Changes to a minibinder against a Burkholderia Arm DNA-binding domain-containing protein

The target is an Arm DNA-binding domain-containing protein from Burkholderia, possibly a single domain of it, with the sequence: MKFDANKIRRMVQGTDEPIDGFAGLRISAGAKRRAWVYRYKSPLDGKMKQIKLGEWPVMPFSAAVTAWEEQREIRSSGLDVALNRKLERERLLEQQREAAKPPYTVKMACRE

The starting design is a minibinder of 69 residues: LDIDDYAMLDYYLDNLEDAFEGLMDTIAAGSSRSNRRRIRRAYRYFIKQLRKVIRLLRYLRRKMLRAAQ

A model of the two together, with the target as the first chain:
């Protein structure tokens, strides 16, 4: 669905809806709460997992997208297993480089 | 247990708490016929969330036992 506050308020308990344009970002309706959820396939064990990012409307859509980007970047780093072997040898040299990079590389966060 | 397992458990526990609060609200609204139907629906939803938590806990227990090998 596209973000629509009226649709979110009317959601039936026990349902959730994906947010168009943000893979894995969902809005979940409970009995009283509306939660931003990130649903993904874990790179560690291949199972589908869901975690809560925050509650709507205290966490607005823009903040939910930011949180979603952060979580997606963390999980995508686990998919680079082949690179991890190279990076372990380089980590002794690259602590200064790792410290100079933002925690989420601009290239991964910006992807576009 | 990894960080994703803890986060998933937190999410499921939040859902269980939300379901319990919803059930308590319907009970507090009284004993009218239409409210009895709402109580039953809230109870079923609560039980569903409880079963999800129990299932997740059994999965995490198996994962911990394997890691202890």
């Amino acid at each position: 669905m596209k973000f629509d506050a009226n649709k979110i308020r009317r959601m039936v308990q026990g349902t959730d809806e994906p947010i168009d344009g943000f893979a894995g970002l969902r809005i979940s309706a409970g009995a009283k709460r509306r939660a931003w959820v990130y649903r993904y396939k874990s790179p560690l064990d291949g199972k589908m997992k869901q975690i809560k990012l925050g509650e709507w409307p205290v966490m607005p859509f823009s903040a939910a997208v930011t949180a979603w980007e952060e979580q997606r970047e963390i999980r995508s780093s686990g998919l680079d297993v082949a690179l991890n072997r190279k990076l372990e040898r380089e980590r002794l040299l690259e602590q200064q480089r790792e410290a100079a990079k933002p925690p989420y590389t601009v290239k991964m966060a910006c992807r576009e | 247990l990894d960080i994703d397992d803890y986060a998933m458990l937190d999410y499921y526990l939040d859902n269980l708490e939300d379901a319990f609060e919803g059930l308590m609200d319907t009970i507090a609204a009284g004993s009218s016929r239409s409210n009895r139907r709402r109580i039953r629906r809230a109870y079923r939803y609560f039980i569903k969330q409880l079963r999800k938590v129990i299932r997740l806990l059994r999965y995490l227990r198996r994962k911990m036992l394997r890691a202890a090998q």

Every structure and outcome described here comes from computational prediction, and none from measurement.

The first mutant carries D14Y and D18Y, both in the binder's first helix, and is a far poorer predicted binder than the starting design. Binder D14 forms a salt bridge with target K52, while binder D18 nestles into the target loop from G30 to R33 and hydrogen bonds to the backbone of A31, K32 and R33. Tyrosine is neutral and much larger, so it probably cannot fill these roles. The mutant cannot be placed reliably on the target, and the cost of each change is unknown. The starting design remains the working design.

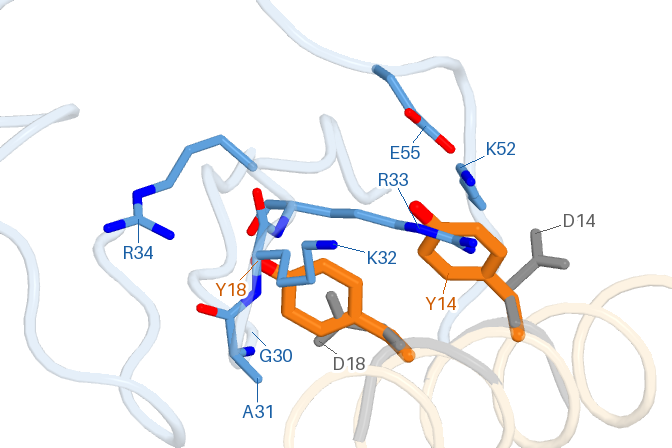
D14Y and D18Y are overlaid on the earlier pose near target G30 to R34, K52 and E55, with old side chains in gray, new ones in orange and target residues in blue. The close-ups each come from a single predicted structure, whose polar contacts are dashed; the text counts only contacts that most of the models share.

Combining A7F with R36A leaves predicted affinity about the same, and neither change is kept. Binder A7 rests against target I51, and phenylalanine does likewise, so there appears to be room for a ring but little reward for it. Position 36, in the second helix, has no lasting target contact in either form. Elsewhere, binder D2 reaches target L44 and binder D4 reaches target S42 and K49, while binder Y11 loses target I51.

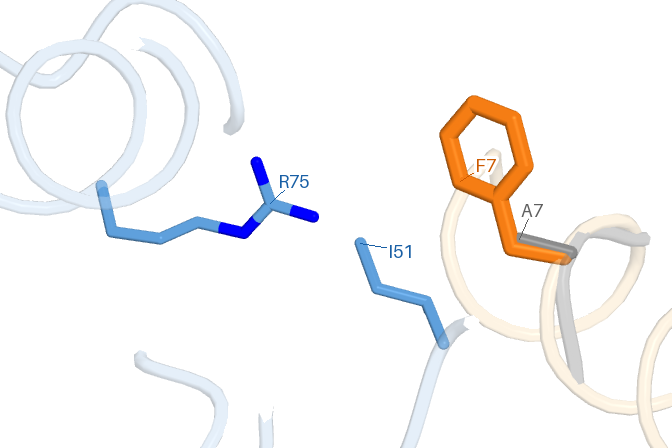
A7F is shown near target I51 and R75, with the old binder overlaid on the new pose.

The mutant with E17D and A42R is also predicted to bind about as well as the working design, and is set aside. The shorter acid at binder position 17 keeps the salt bridge to target R33. Binder A42 only grazes target Q13, whereas arginine hydrogen bonds to Q13 and to the backbone of target A31. The added bonds bring no evident net gain, perhaps because fixing a long, well-hydrated side chain in place has its own cost.

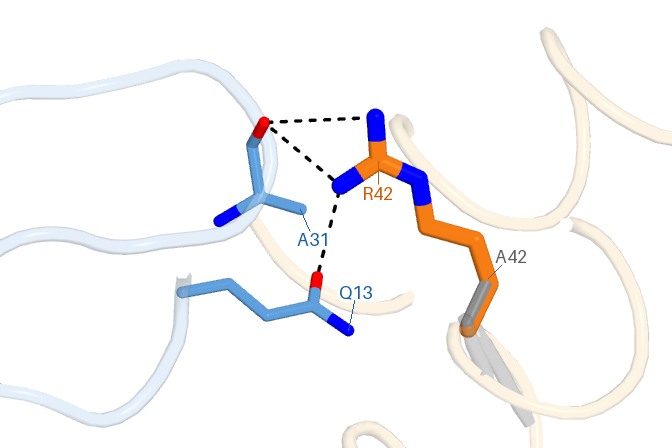
A42R is shown with target Q13 and A31, with the old binder overlaid on the new pose.

A7G together with L13I is expected to enhance affinity, and this mutant becomes the working design. Glycine gives up alanine's packing against target I51 and only brushes Q50 and I51, while binder position 13 makes no consistent contact before or after. Nearby, binder D2 meets target L44, binder I3 meets target R75, and binder D4 gains a hydrogen bond to target S42. Target K49 loses its salt bridge with binder D5, but also its unfavorable closeness to binder K63. The helix may settle a little differently, although the L44 and S42 contacts also appear in the A7F mutant without benefit. Neither change can be credited alone.

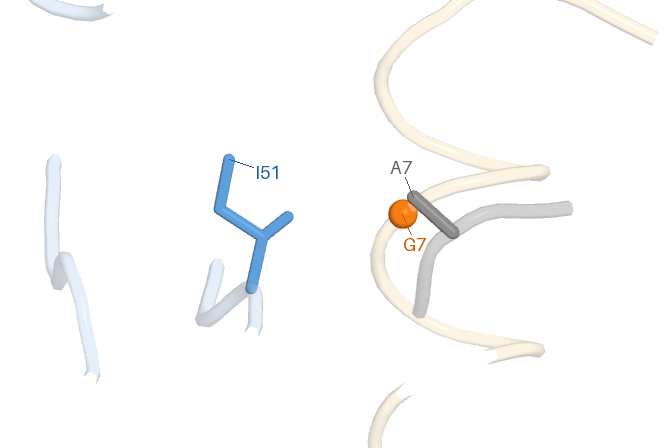
A7G is shown beside target I51.

Pairing I3T with D18I is expected to reduce affinity sharply, so the working design stands. No reliable placement emerges for this mutant. Threonine may weaken the contact of binder I3 with target R75, but the likelier problem is at binder position 18, where an isoleucine side chain cannot accept hydrogen bonds from the backbone of target A31, K32 and R33.

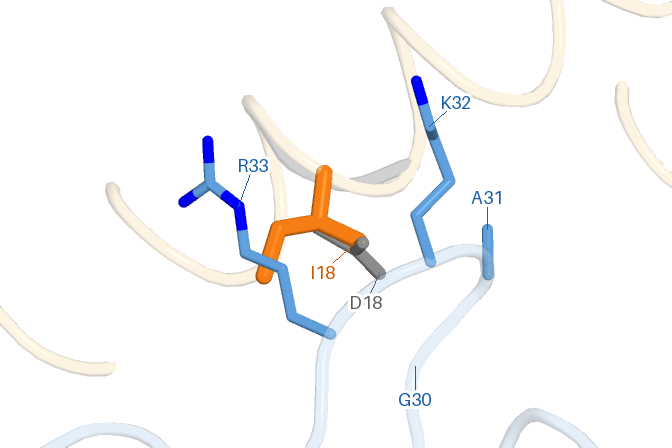
D18I is overlaid on the earlier pose beside target G30, A31, K32 and R33.

N15G alone makes no appreciable difference to predicted binding and is not retained. Neither asparagine nor glycine at this position in the first helix has a stable partner on the target.

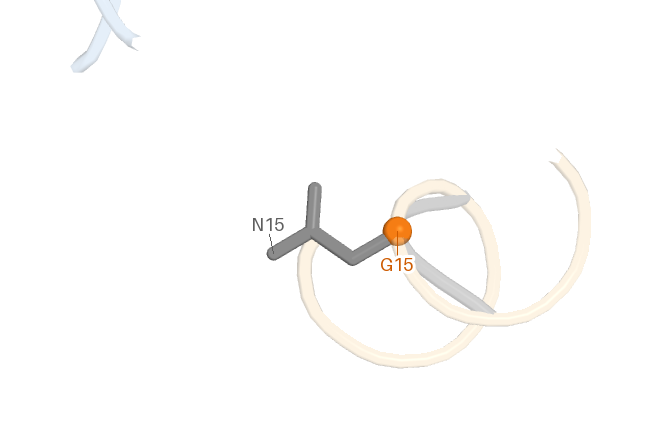
N15G is shown with no target residue near enough to draw.

The single change D18E gives a far poorer predicted binder and is discarded. Glutamate keeps the charge, lies against the same target residues, G30, A31 and R33, and still hydrogen bonds to the loop backbone. The differences lie elsewhere: binder D14 loses a backbone hydrogen bond with target R33 and its packing against target K52, and binder I3 leaves target R75. Binder D5 and K63 both return to the vicinity of target K49. A reasonable inference is that the extra methylene can reach the same loop only by displacing the helix, so length matters here as well as charge.

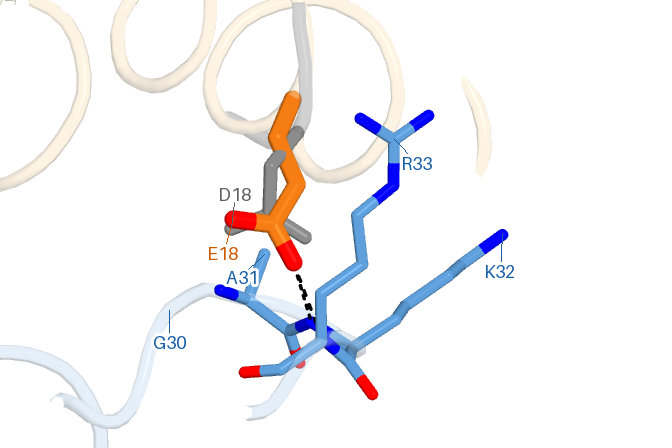
D18E is shown against target G30, A31, K32 and R33.

With Y59F, predicted affinity is essentially unchanged, and tyrosine stays. In the working design, binder Y59 in the second helix makes only glancing contact with target D45 and K49, and phenylalanine makes none that persists. The hydroxyl seems to contribute little in this setting.

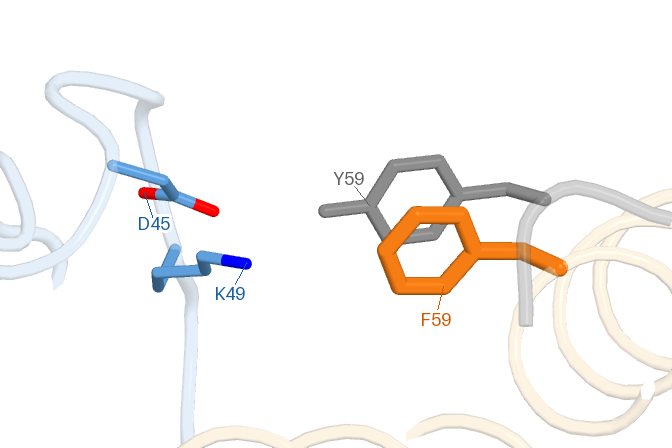
Y59F is shown near target D45 and K49.

The mutant carrying M8D and Y12K is a better predicted binder, and both changes enter the working design. Binder M8 lies against target K49. Aspartate preserves that contact and adds a hydrogen bond to the backbone of target Q50, in a strand. A short acid plausibly suits a site that offers both an accessible backbone and a neighboring lysine. Binder position 12 has no regular contact as either residue, which makes M8D the more obvious explanation, though it is not tested alone. Alongside these changes, binder D4 settles against target S42, binder I3 loses target R75, and binder D2 and D5 come close to the like charge of target D45.

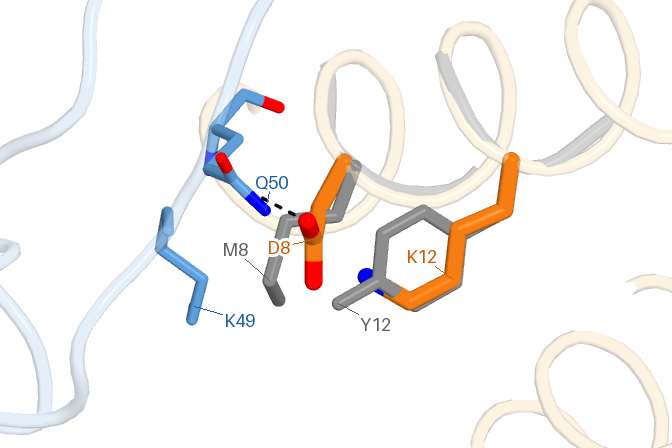
M8D and Y12K are shown with target K49 and Q50, with the old binder overlaid on the new pose.

D5Y with Y59W is expected to reduce affinity greatly, and both are dropped. Binder D5 sits near target D45 and, in this working design, again forms a salt bridge with target K49. Tyrosine hydrogen bonds to D45 and leans on K49, but cannot pair with its charge. Tryptophan at binder position 59 lies against target K47, as Y59 now does. Contacts also disappear between binder D2 and target L44, binder D4 and target S42, and binder D8 and target K49. The added bulk of either change may be unseating the start of the first helix.

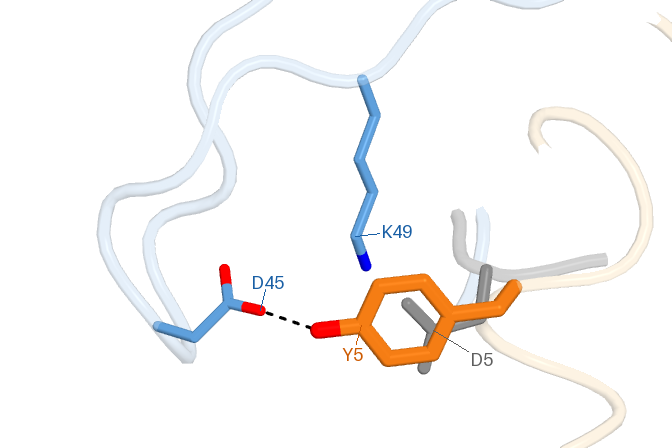
D5Y is shown with target D45 and K49.

L65R leaves the design neither a better nor a poorer predicted binder, and it is not adopted. This position, late in the second helix, does not engage the target as leucine or as arginine.

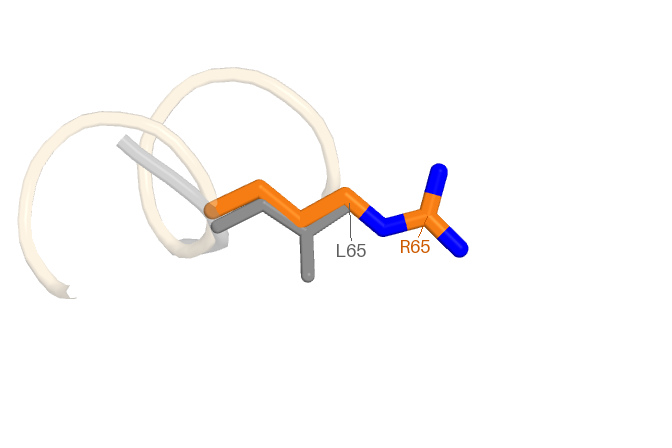
L65R is shown with no target residue in drawing range.

Making I3S and Y6V together has little effect on expected affinity, so the working design is unchanged. Binder I3 has no persistent contact at this stage, and serine only skims target D80. Binder position 6 has no settled partner either way. Binder D4 picks up a contact with target L44, without evident benefit.

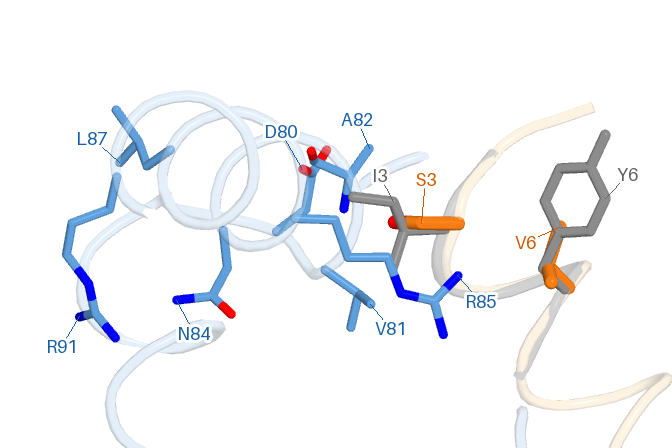
I3S and Y6V are shown near target residues including D80, V81, A82, N84 and R85.

N15G, tried on the present working design, again leaves predicted affinity about level and is left out. Binder position 15 still holds no target contact with either residue. Glycine often destabilizes helices, but no penalty shows in either setting.

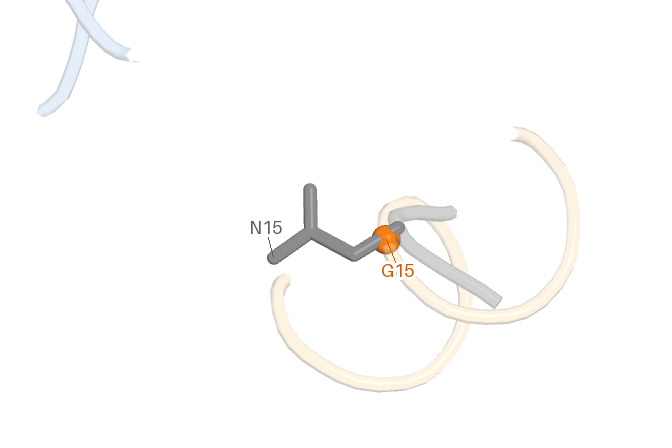
N15G is shown without target residues, as none lies close enough.

The combination of D5R and Y59R is a poorer predicted binder and is not carried forward. Arginine at binder position 5 replaces the salt bridge to target K49 with a faint contact. At binder position 59, it puts a positive charge beside target K47, where the tyrosine ring had rested. Binder D2 also moves away from target L44 and D45, and binder D4 loses its packing against target S42. Added positive charge probably suits these lysines badly, though the share of each change is unresolved.

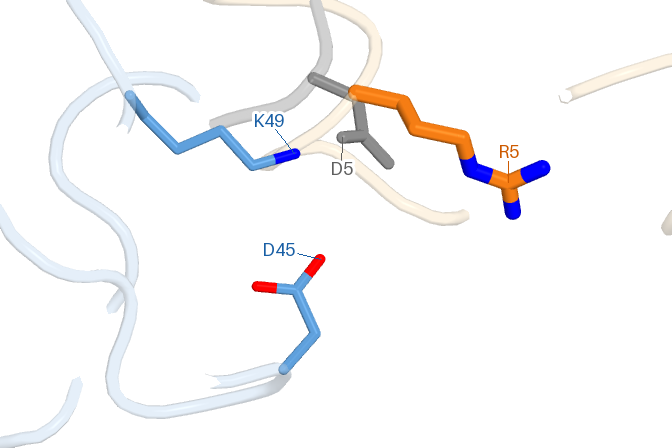
D5R is shown near target D45 and K49.

D18E paired with A19V is expected to reduce affinity by a wide margin, and the working design is retained. Binder D18 holds the target loop through its backbone hydrogen bonds and now a salt bridge to R33, while binder A19 lightly touches target A31. The mutant has no dependable modelled position, so its contacts cannot be read. Since D18E alone is very damaging in an earlier working design, it could account for this result without any contribution from valine.

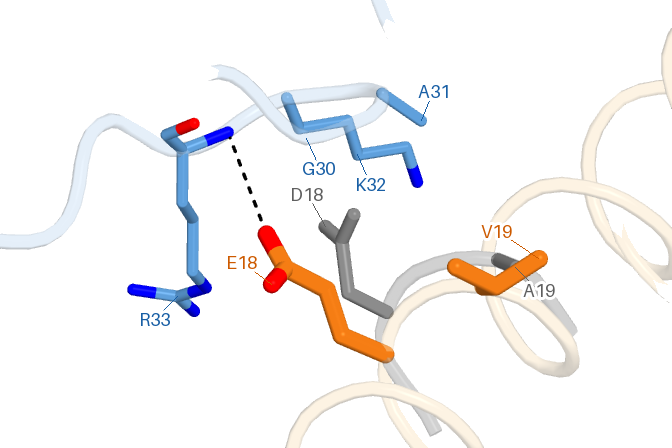
D18E and A19V are shown with target G30, A31, K32 and R33.

R58Y is predicted to bind much as the working design does, and is passed over. Neither side chain at this position in the second helix keeps up a contact with the target.

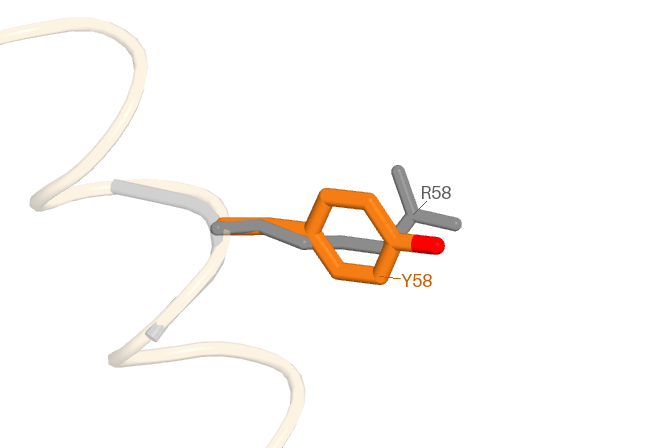
R58Y is shown with no target residue close enough to include.

L60I is expected to enhance affinity and joins the working design. Binder position 60 has no sustained target contact as either isomer, and the one new contact is between binder D4 and target K49. Branching closer to the backbone might adjust how the two helices sit together, but the contacts do not establish why this change helps.

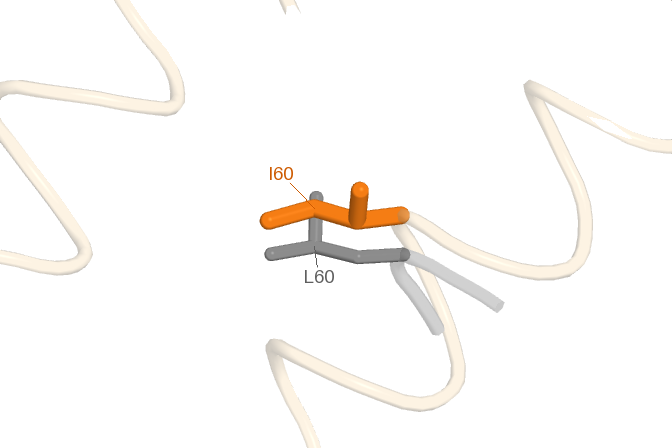
L60I is shown with no target residue near enough to appear.

D8F with K63H yields a much poorer predicted binder, and neither change is kept. Phenylalanine at binder position 8 lies against target K49 and Q50 but gives up aspartate's hydrogen bond to the Q50 backbone. Histidine at binder position 63 removes a like-charge approach to target K49, along with the salt bridge that K63 now makes to target D45. Binder Y11 also loses target I51. The lost polar interactions plausibly outweigh the new packing, although either change could be responsible.

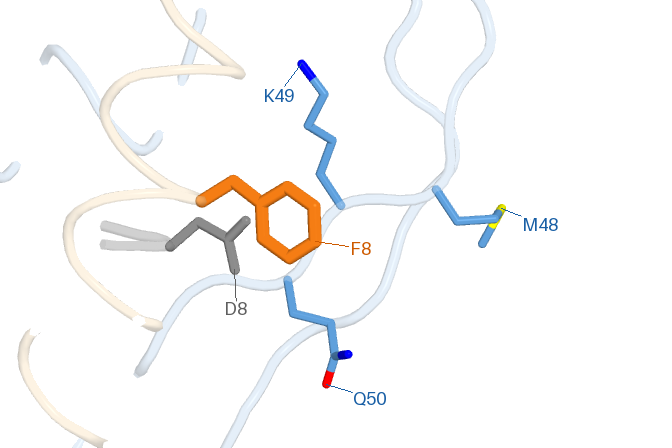
D8F is shown beside target M48, K49 and Q50.

The best design overall carries A7G, M8D, Y12K, L13I and L60I. It is a far better predicted binder than the starting design, and its interface is modelled with confidence. Its sequence is: LDIDDYGDLDYKIDNLEDAFEGLMDTIAAGSSRSNRRRIRRAYRYFIKQLRKVIRLLRYIRRKMLRAAQ

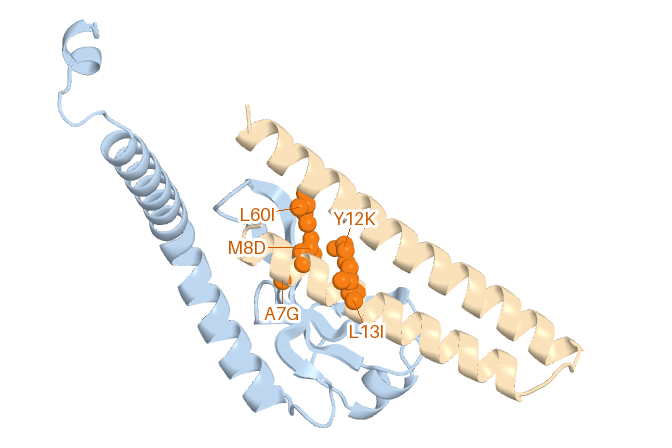
The whole final complex is shown with the target in pale blue, the binder in pale orange and the side chains that differ from the start as orange spheres.

The predictions favor a binder that presents an acidic first helix to this target's basic side chains and accessible backbone. The clearest preference is for aspartate at binder position 18, hydrogen bonded to the backbone of target A31, K32 and R33. Every mutant that replaces it is a far poorer predicted binder, even when glutamate is the only change. Around it, binder D14 pairs with target R33 and K52, binder E21 with target R33, and binder D25 with target K32, though the latter two acids are never varied.

Toward the start of that helix, the predictions favor aspartate at position 8 for the backbone of target Q50 and at position 5 beside target K49, with glycine accepted at position 7. All three readings rest on paired changes. Binder D4 engages target Y40, S42, K49 and R75, and binder Y11 lays its ring against target V37 and Q50 to K52 while hydrogen bonding to S28. Both look worth preserving on their contacts alone. From the second helix, binder Y45 meets target Q13 and G14, and binder Y59 and K63 meet target D45, while isoleucine is favored over leucine at position 60 without a direct contact.

The predictions disfavor any of the tested replacements for binder D18, larger aromatics or arginines at positions 5 and 59 together, and the joint loss of the polar contacts at positions 8 and 63. The changes tried at binder positions 15, 58 and 65 offer no expected gain.